# An antibody Fv against a ferredoxin family protein

Our starting design is an antibody Fv that reaches its target, a ferredoxin family protein, with both chains.

Target: MSEEKLYAGIPRREIPWYPRINYELCIGCGQCYNFCPHGVYEWDEEKDRPVVVNPYECVIGCVACGKICDQDAISFPKKEEINDLIKRLREKYAHEKGGSGPGG

Starting design: VH: QVQLVQSGAEVKKPGASVKVSCKASGYPIKYLVISWVRQAPGQGIEWMGWILASIGTTNYAQKVQGRVTMTTDRSTSTAYMDLRSLRSDDTAVYYCARDLLSRYGGRITVTSFNVWGQGTTVTVSS VL: DVVMTQSPLSLPVTLGQPASISCRSSQSLVNYRGHNMLNWFQQRPGQSPRRLIYKASNRLSGVPDRFSGSGSGTDFTLKISRVEAEDVGFYYCMQSDESPPTFGGGTKVEIK

Here is the predicted structure of the unmutated complex.
Amino acid sequence: MSEEKLYAGIPRREIPWYPRINYELCIGCGQCYNFCPHGVYEWDEEKDRPVVVNPYECVIGCVACGKICDQDAISFPKKEEINDLIKRLREKYAHEKGGSGPGG
Amino acid sequence: QVQLVQSGAEVKKPGASVKVSCKASGYPIKYLVISWVRQAPGQGIEWMGWILASIGTTNYAQKVQGRVTMTTDRSTSTAYMDLRSLRSDDTAVYYCARDLLSRYGGRITVTSFNVWGQGTTVTVSS
Amino acid sequence: DVVMTQSPLSLPVTLGQPASISCRSSQSLVNYRGHNMLNWFQQRPGQSPRRLIYKASNRLSGVPDRFSGSGSGTDFTLKISRVEAEDVGFYYCMQSDESPPTFGGGTKVEIK
Repeated sequence: MSEEKLYAGIPRREIPWYPRINYELCIGCGQCYNFCPHGVYEWDEEKDRPVVVNPYECVIGCVACGKICDQDAISFPKKEEINDLIKRLREKYAHEKGGSGPGG
Repeated sequence: QVQLVQSGAEVKKPGASVKVSCKASGYPIKYLVISWVRQAPGQGIEWMGWILASIGTTNYAQKVQGRVTMTTDRSTSTAYMDLRSLRSDDTAVYYCARDLLSRYGGRITVTSFNVWGQGTTVTVSS
Repeated sequence: DVVMTQSPLSLPVTLGQPASISCRSSQSLVNYRGHNMLNWFQQRPGQSPRRLIYKASNRLSGVPDRFSGSGSGTDFTLKISRVEAEDVGFYYCMQSDESPPTFGGGTKVEIK
């Protein structure tokens, strides 16, 4: 049975926190792929470069692969924008649960 | 594209050591994972270990554990494999290869072997 | 360690005819994403190995389309649809699902 991954009661897929790769800057060194233990990246063997294939396995707030990228090819959304989005989504999903007491 | 160029052939006596070099070009060695393998005459391919050049972390095959040291030198963009206490059954062609690490699932595996050096013949004979 | 068994060990073939090489693993090579972590390498006489196929069936850029890989789980096959003179050499399978990576014993392809 497939279960939808949740973050604080919100479907994880509705929170767009994941690395974005600028392929004009990426040199295909592999540091981000070698580093990340969460299965966010796969390796494109034909183009010899990383690909984000499981964006929703990225830990919300994690920027480690961006910090190790010497080419500055990896970016993330602004944390303030994501925090604001999370607030709105928590309200939405609290309402859609029928308004009984908030979940954790 | 990364390219790997290895040092020349070596002839050694039993009990000696050999240090094979692998010079990387195309981009800095600090970005690379380098695996070392060997191929004895008329035999298949045996993995010896890898080094994660950025931090110097290594993983060695059990058969050579205790006799091998893998290092890098960023100033020359060169990886080294030092095999000590040589025996005649260490006679082989030694290869370096660019690799990638997968850390998912709590295990570290090498998956790529996508660029190979030209090989270094090491002959161990009395 | 995962044991990789290749057959045949020697494969003499007539130019223009097909060749087929088998590789079996001592355990499933299916990883957490459902990919078969089986690779095929070619080693021409006097040369370094060159990877041809990754994830059992995907051809790398620059590999002729006469090479194809198939299989899943524990049983894998490399096929050459029409052997050419340049295909002479050794072929190895390698699993990359578990550490240490392990290679098959090799198959020598030669023209008879």

Residues are numbered sequentially along each chain. Every structure and binding outcome here is a computer prediction, not a measurement.

Heavy-chain CDR-H1 sits against target Ile27, Cys29, Gln31 and Asp70. CDR-H3 covers target Tyr33, Asn34, Trp43 and the Pro37 to Gly39 loop, and reaches Asp48. The light chain meets target Glu42 and Glu45 with positively charged side chains.

## The acidic edge and the target loop

We begin with heavy-chain p.Ser102Tyr and light-chain p.Tyr54Asp and p.Leu60Met, together predicted to be strongly deleterious. Both original light-chain residues pack against target Glu45, while Ser102 grazes target Tyr33. The variant has no reliable pose, but an aspartate beside a glutamate plausibly brings repulsion.

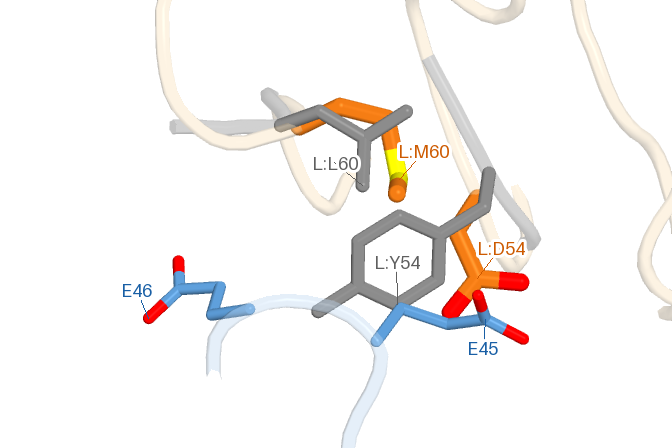
Light-chain p.Tyr54Asp and p.Leu60Met by target Glu45 and Glu46, with old side chains gray, new ones orange and target residues blue. The close-ups each come from a single predicted structure, whose polar contacts are dashed; the description keeps to bonds found in a majority of the models.

Next come heavy-chain p.Lys30Thr, p.Leu101Gln and p.Tyr104Ile, with light-chain p.Tyr54His. The prediction is again strongly deleterious. The original residues supply a salt bridge to target Asp70 and packing on Asn34, His38, Gly39 and Glu45. Without a trustworthy pose, we cannot say which matters most.

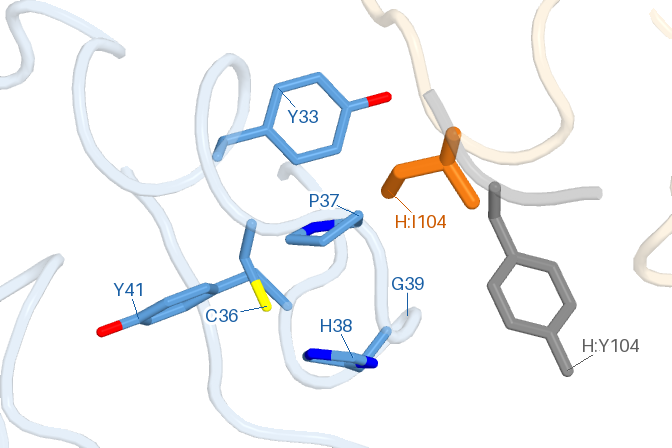
Heavy-chain p.Tyr104Ile by target Pro37, His38 and Gly39.

Combining heavy-chain p.Val33Arg and p.Tyr104Phe with light-chain p.Arg59Leu and p.Leu60Lys is also predicted to be strongly deleterious. Phe104 leaves target His38 and Gly39 for Pro37, which heavy-chain Arg103 stops touching. Lys60 hydrogen-bonds to the target Glu46 backbone, while the new Arg33 and Leu59 find no stable partner. The rearranged loop contacts may be the cost.

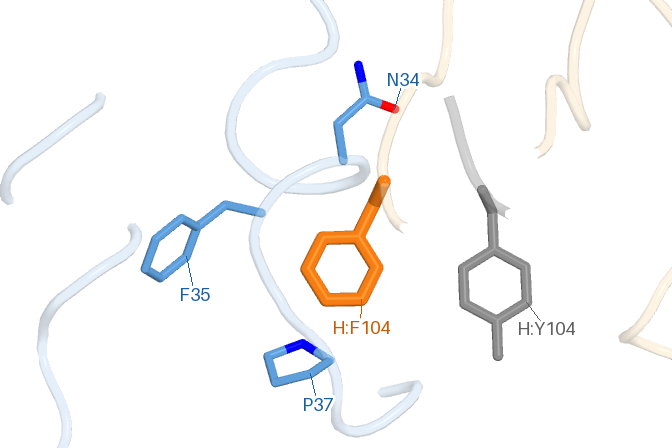
Heavy-chain p.Tyr104Phe by target Phe35 and Pro37, with the old binder laid onto the new pose.

## CDR-H1 and the aromatic patch

Heavy-chain p.Lys30Tyr, p.Tyr31Asn and p.Leu100Ser make a variant predicted to be severely deleterious. Originally, Lys30 and Tyr31 both bond to target Asp70, and Leu100 lies against target Tyr33 and Trp43. No dependable pose emerges, though small polar residues probably replace that tyrosine and leucine poorly.

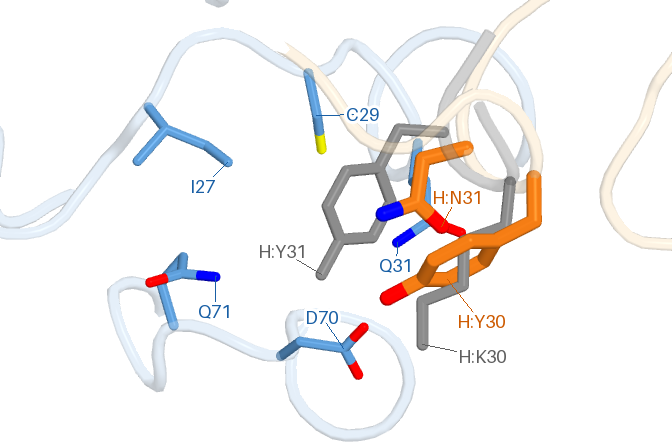
Heavy-chain p.Tyr31Asn and p.Lys30Tyr by target Cys29, Gln31 and Asp70, with the variant laid onto the earlier pose.

Now take heavy-chain p.Tyr27Ile and p.Leu100Phe with light-chain p.Leu60Ile. This set is predicted to be beneficial and becomes the best design so far. Phe100 keeps the packing on target Tyr33 and Trp43. Heavy-chain Ile27 retains target Cys29 but gives up target Ile27 and a hydrogen bond to Gly28, and Ile60 only brushes target Glu45. These contacts do not explain the gain.

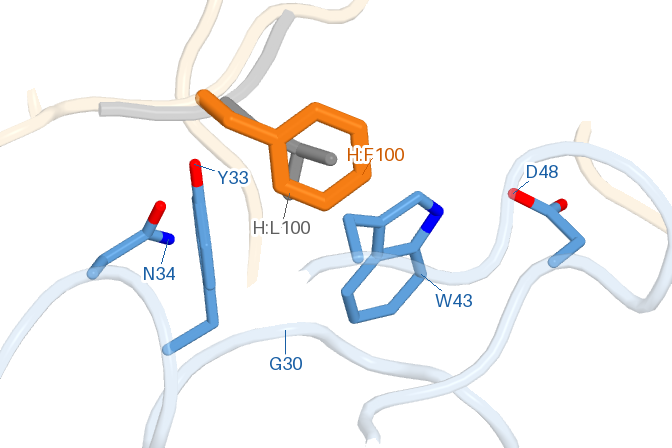
Heavy-chain p.Leu100Phe by target Tyr33 and Trp43.

On that background, heavy-chain p.Phe100Tyr, p.Leu101Tyr and p.Thr111Lys are predicted to be strongly deleterious. Tyr100 still meets both target aromatics, Tyr101 keeps the backbone bond to target Asn34 and adds packing, and Lys111 makes only glancing contact. Elsewhere, some contacts form while those with target Asp70, Cys29 and Phe35 weaken, so the added bulk may disturb the fit.

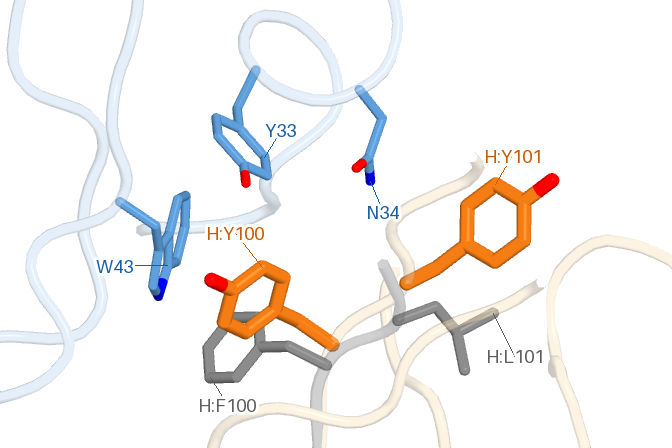
Heavy-chain p.Phe100Tyr and p.Leu101Tyr by target Tyr33, Asn34 and Trp43, with the old binder laid onto the new pose.

Pairing heavy-chain p.Leu101Gly with light-chain p.Tyr54Leu is predicted to be deleterious. The backbone bond to target Asn34 survives, as does packing on Glu45. The contacts leave this unexplained, although glycine might loosen the loop.

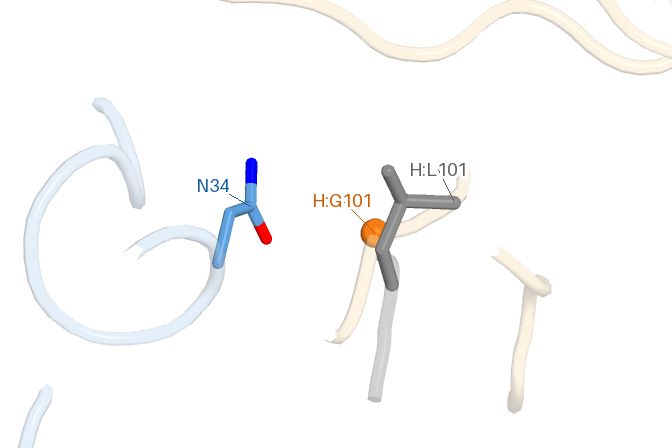
Heavy-chain p.Leu101Gly by target Asn34.

For heavy-chain p.Lys30Tyr with p.Phe100Leu, the predicted effect is beneficial, and both changes carry forward. By now Lys30 merely skims target Gln31 and Asp70, and Tyr30 does likewise. Leu100 covers target Tyr33 and Trp43, as phenylalanine does. Either hydrophobic residue seems to fit, and neither change can take the credit alone.

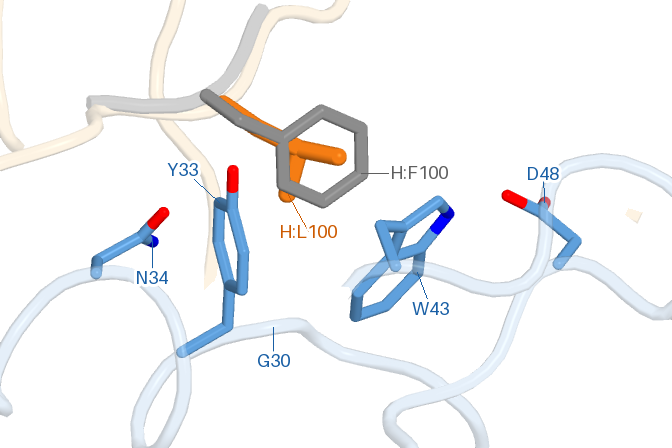
Heavy-chain p.Phe100Leu by target Tyr33 and Trp43.

## CDR-H3 and the light-chain contacts

Heavy-chain p.Leu100Ala, p.Ser102Asp and p.Tyr104Met, joined by light-chain p.Arg33Ser, are predicted to be strongly deleterious. Ala100 holds only target Trp43. Asp102 and Met104 engage target Tyr33, and position 104 abandons His38 and Gly39. Ser33 loses the arginine's salt bridge to target Glu42 and its backbone bonds to Gly39 and Tyr41. The pose shifts, perhaps because several anchors go at once.

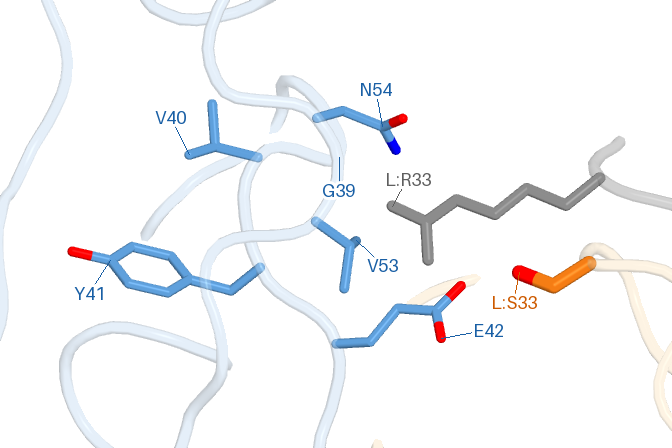
Light-chain p.Arg33Ser by target Gly39, Tyr41 and Glu42.

The next variant carries heavy-chain p.Leu100Phe and p.Asn114Leu with light-chain p.Arg33Tyr and p.Tyr54Arg, and its predicted effect is deleterious. Phe100 packs as before. Light-chain Tyr33 leaves target Glu42 and bonds to the His38 backbone, while Arg54 moves from target Glu45 to a salt bridge with Glu42. Leu114 trades a hydrogen bond to target Asp48 for packing on Glu45, plausibly a poor exchange on an acidic surface.

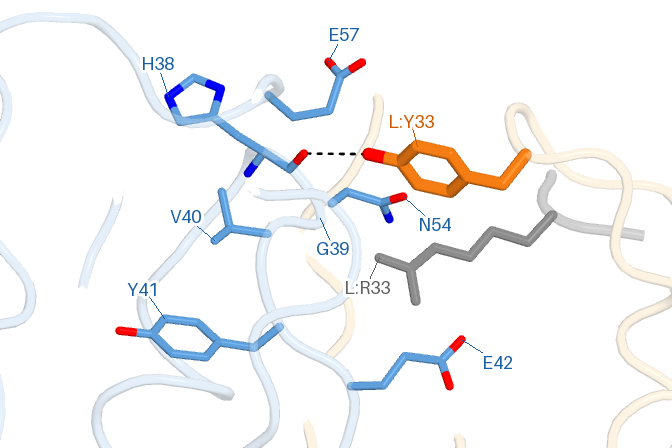
Light-chain p.Arg33Tyr by target His38, Gly39, Glu42 and Asn54.

## Around target Cys29

Heavy-chain p.Ile27Tyr with p.Leu52Asn is predicted to be deleterious. The restored tyrosine adds packing on target Gly28 and a bond to the target Ile27 backbone, while Asn52 loses a faint contact with target Asn34. More contacts need not mean better predicted binding.

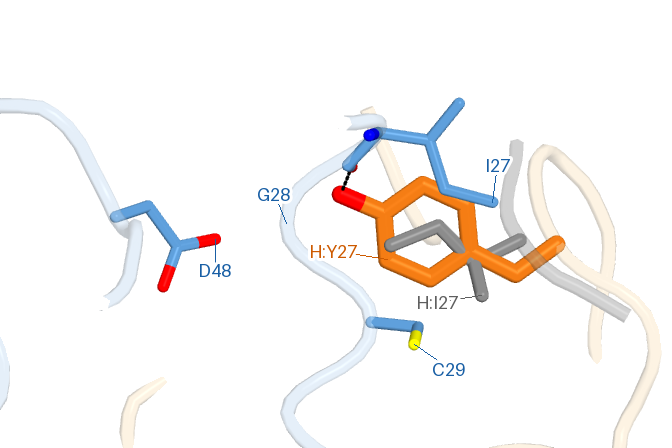
Heavy-chain p.Ile27Tyr by target Ile27, Gly28 and Cys29.

A strongly deleterious prediction follows for heavy-chain p.Tyr31Phe, p.Leu52Gln, p.Arg98Gln and p.Tyr104Phe. Both phenylalanines preserve the packing, and Gln52 remains peripheral. But Phe31 lacks the hydroxyl that bonds to target Asp70, and Gln98 loses the Asp48 salt bridge and the backbone bonds to target Gly28 and Cys29. These polar losses are the likely explanation.

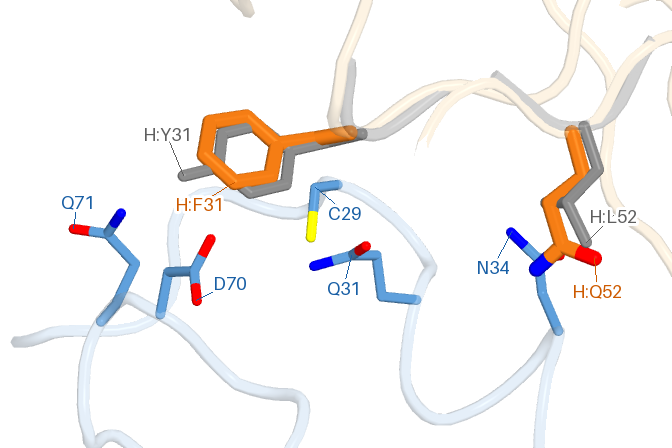
Heavy-chain p.Tyr31Phe and p.Leu52Gln by target Cys29, Gln31, Asn34 and Asp70.

With heavy-chain p.Tyr31Gly and light-chain p.Arg33Gly and p.Arg59Phe, the variant is predicted to be deleterious. Gly31 loses the bond to target Asp70 and scarcely reaches Cys29 and Gln31. Gly33 lets go of the target, and position 59 has no lasting contact either way. The two glycines probably remove too much interface.

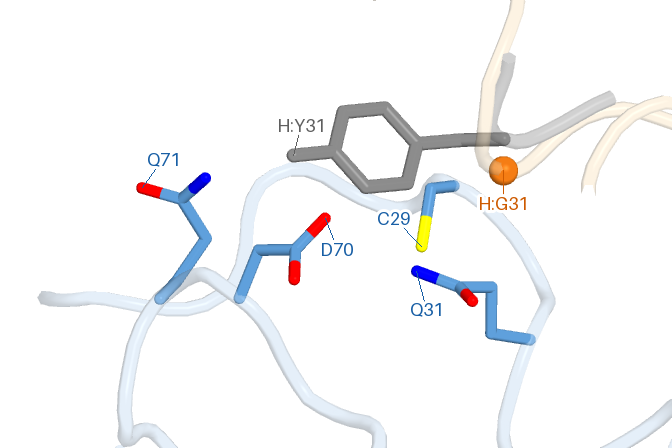
Heavy-chain p.Tyr31Gly by target Cys29, Gln31 and Asp70.

## CDR-H3 along the target helix

Heavy-chain p.Asp99Val, p.Ser102Ala and p.Arg103Gln, together with light-chain p.Arg33Asn, are predicted to be beneficial, giving a new best design so far. Val99, like the aspartate, stays off the target. Ala102 now packs on target Tyr33, and Gln103 keeps Pro37 while bonding to the Asn34 backbone. Asn33 replaces the arginine's contacts with hydrogen bonds to target Glu42 and Asn54. Heavy-chain Leu52 and Ile55 take over target Phe35 from position 103. The shorter side chains may allow a closer fit, though no change is isolated.

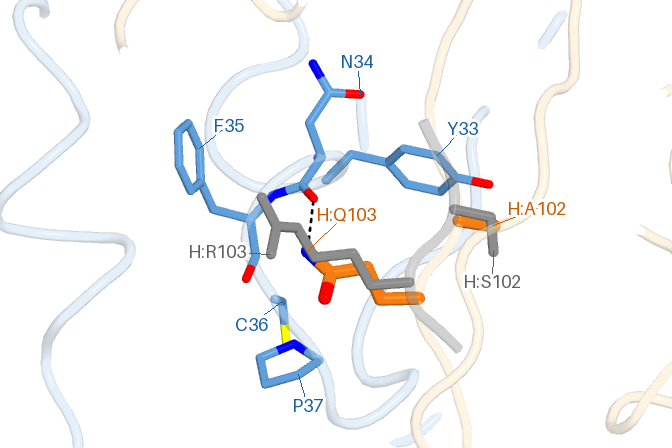
Heavy-chain p.Arg103Gln and p.Ser102Ala by target Tyr33, Asn34, Phe35 and Pro37.

Heavy-chain p.Leu32Thr, p.Leu100Ala and p.Tyr104Ser with light-chain p.Arg59Leu are predicted to be strongly deleterious. Ala100 again loses target Tyr33, and Ser104 loses His38. Thr32 drops a slight contact with target Cys29, while Leu59 grazes Glu46. As in the earlier variant replacing both Leu100 and Tyr104, the pose shifts, suggesting that they help seat the loop.

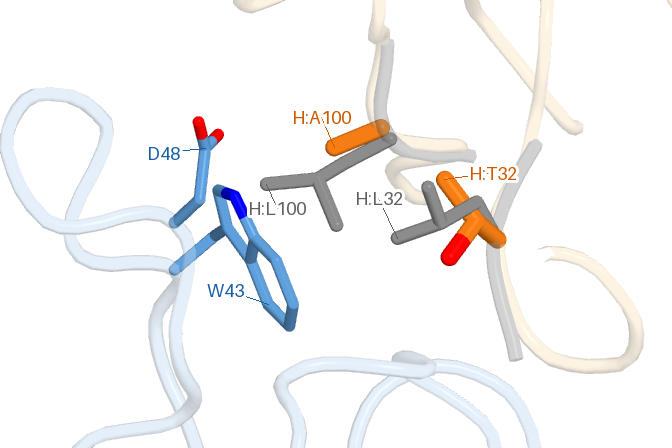
Heavy-chain p.Leu100Ala and p.Leu32Thr with target Trp43 and Asp48, the old binder laid onto the new pose.

## The whole interface

The best design overall carries heavy-chain p.Tyr27Ile, p.Lys30Tyr, p.Asp99Val, p.Ser102Ala and p.Arg103Gln, plus light-chain p.Arg33Asn and p.Leu60Ile. It is predicted to be far better than the start, with a confidently modelled interface.

Final design: VH: QVQLVQSGAEVKKPGASVKVSCKASGIPIYYLVISWVRQAPGQGIEWMGWILASIGTTNYAQKVQGRVTMTTDRSTSTAYMDLRSLRSDDTAVYYCARVLLAQYGGRITVTSFNVWGQGTTVTVSS VL: DVVMTQSPLSLPVTLGQPASISCRSSQSLVNYNGHNMLNWFQQRPGQSPRRLIYKASNRISGVPDRFSGSGSGTDFTLKISRVEAEDVGFYYCMQSDESPPTFGGGTKVEIK

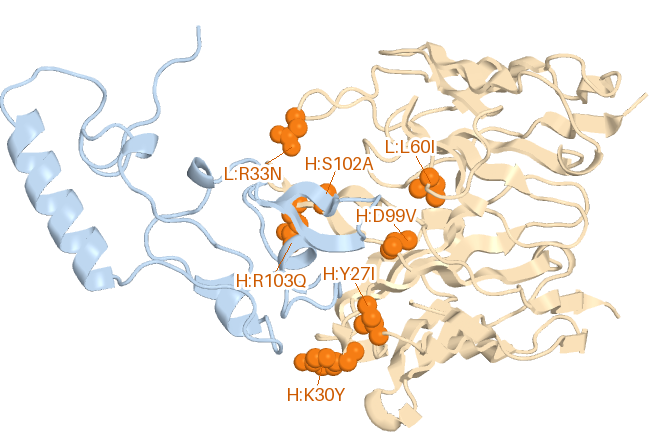
The final complex, with the target pale blue, the binder pale orange and side chains that differ from the start as orange spheres.

So what does this target want? Since the changes come in groups, each preference is an inference. On the heavy chain, the predictions favor leucine or phenylalanine at 100 against target Tyr33 and Trp43, with Leu101, Ala102 and Gln103 along the helix and Tyr104 on His38. They favor Ile27 on target Cys29, Tyr31 bonding to Asp70, Arg98 bonding to the Gly28 and Cys29 backbone, and hydrophobic residues at 52 and 55 over Phe35.

On the acidic edge, they favor hydrogen-bond donors and selected positive charges: heavy-chain Asn114 at target Asp48, light-chain Asn33 and Lys55 at Glu42, and light-chain Arg51 and Tyr54 at Glu45. They disfavor shrinking heavy-chain Leu100, stripping polar partners from the target's acids, and replacing heavy-chain Tyr31, Leu101, Tyr104 or light-chain Tyr54.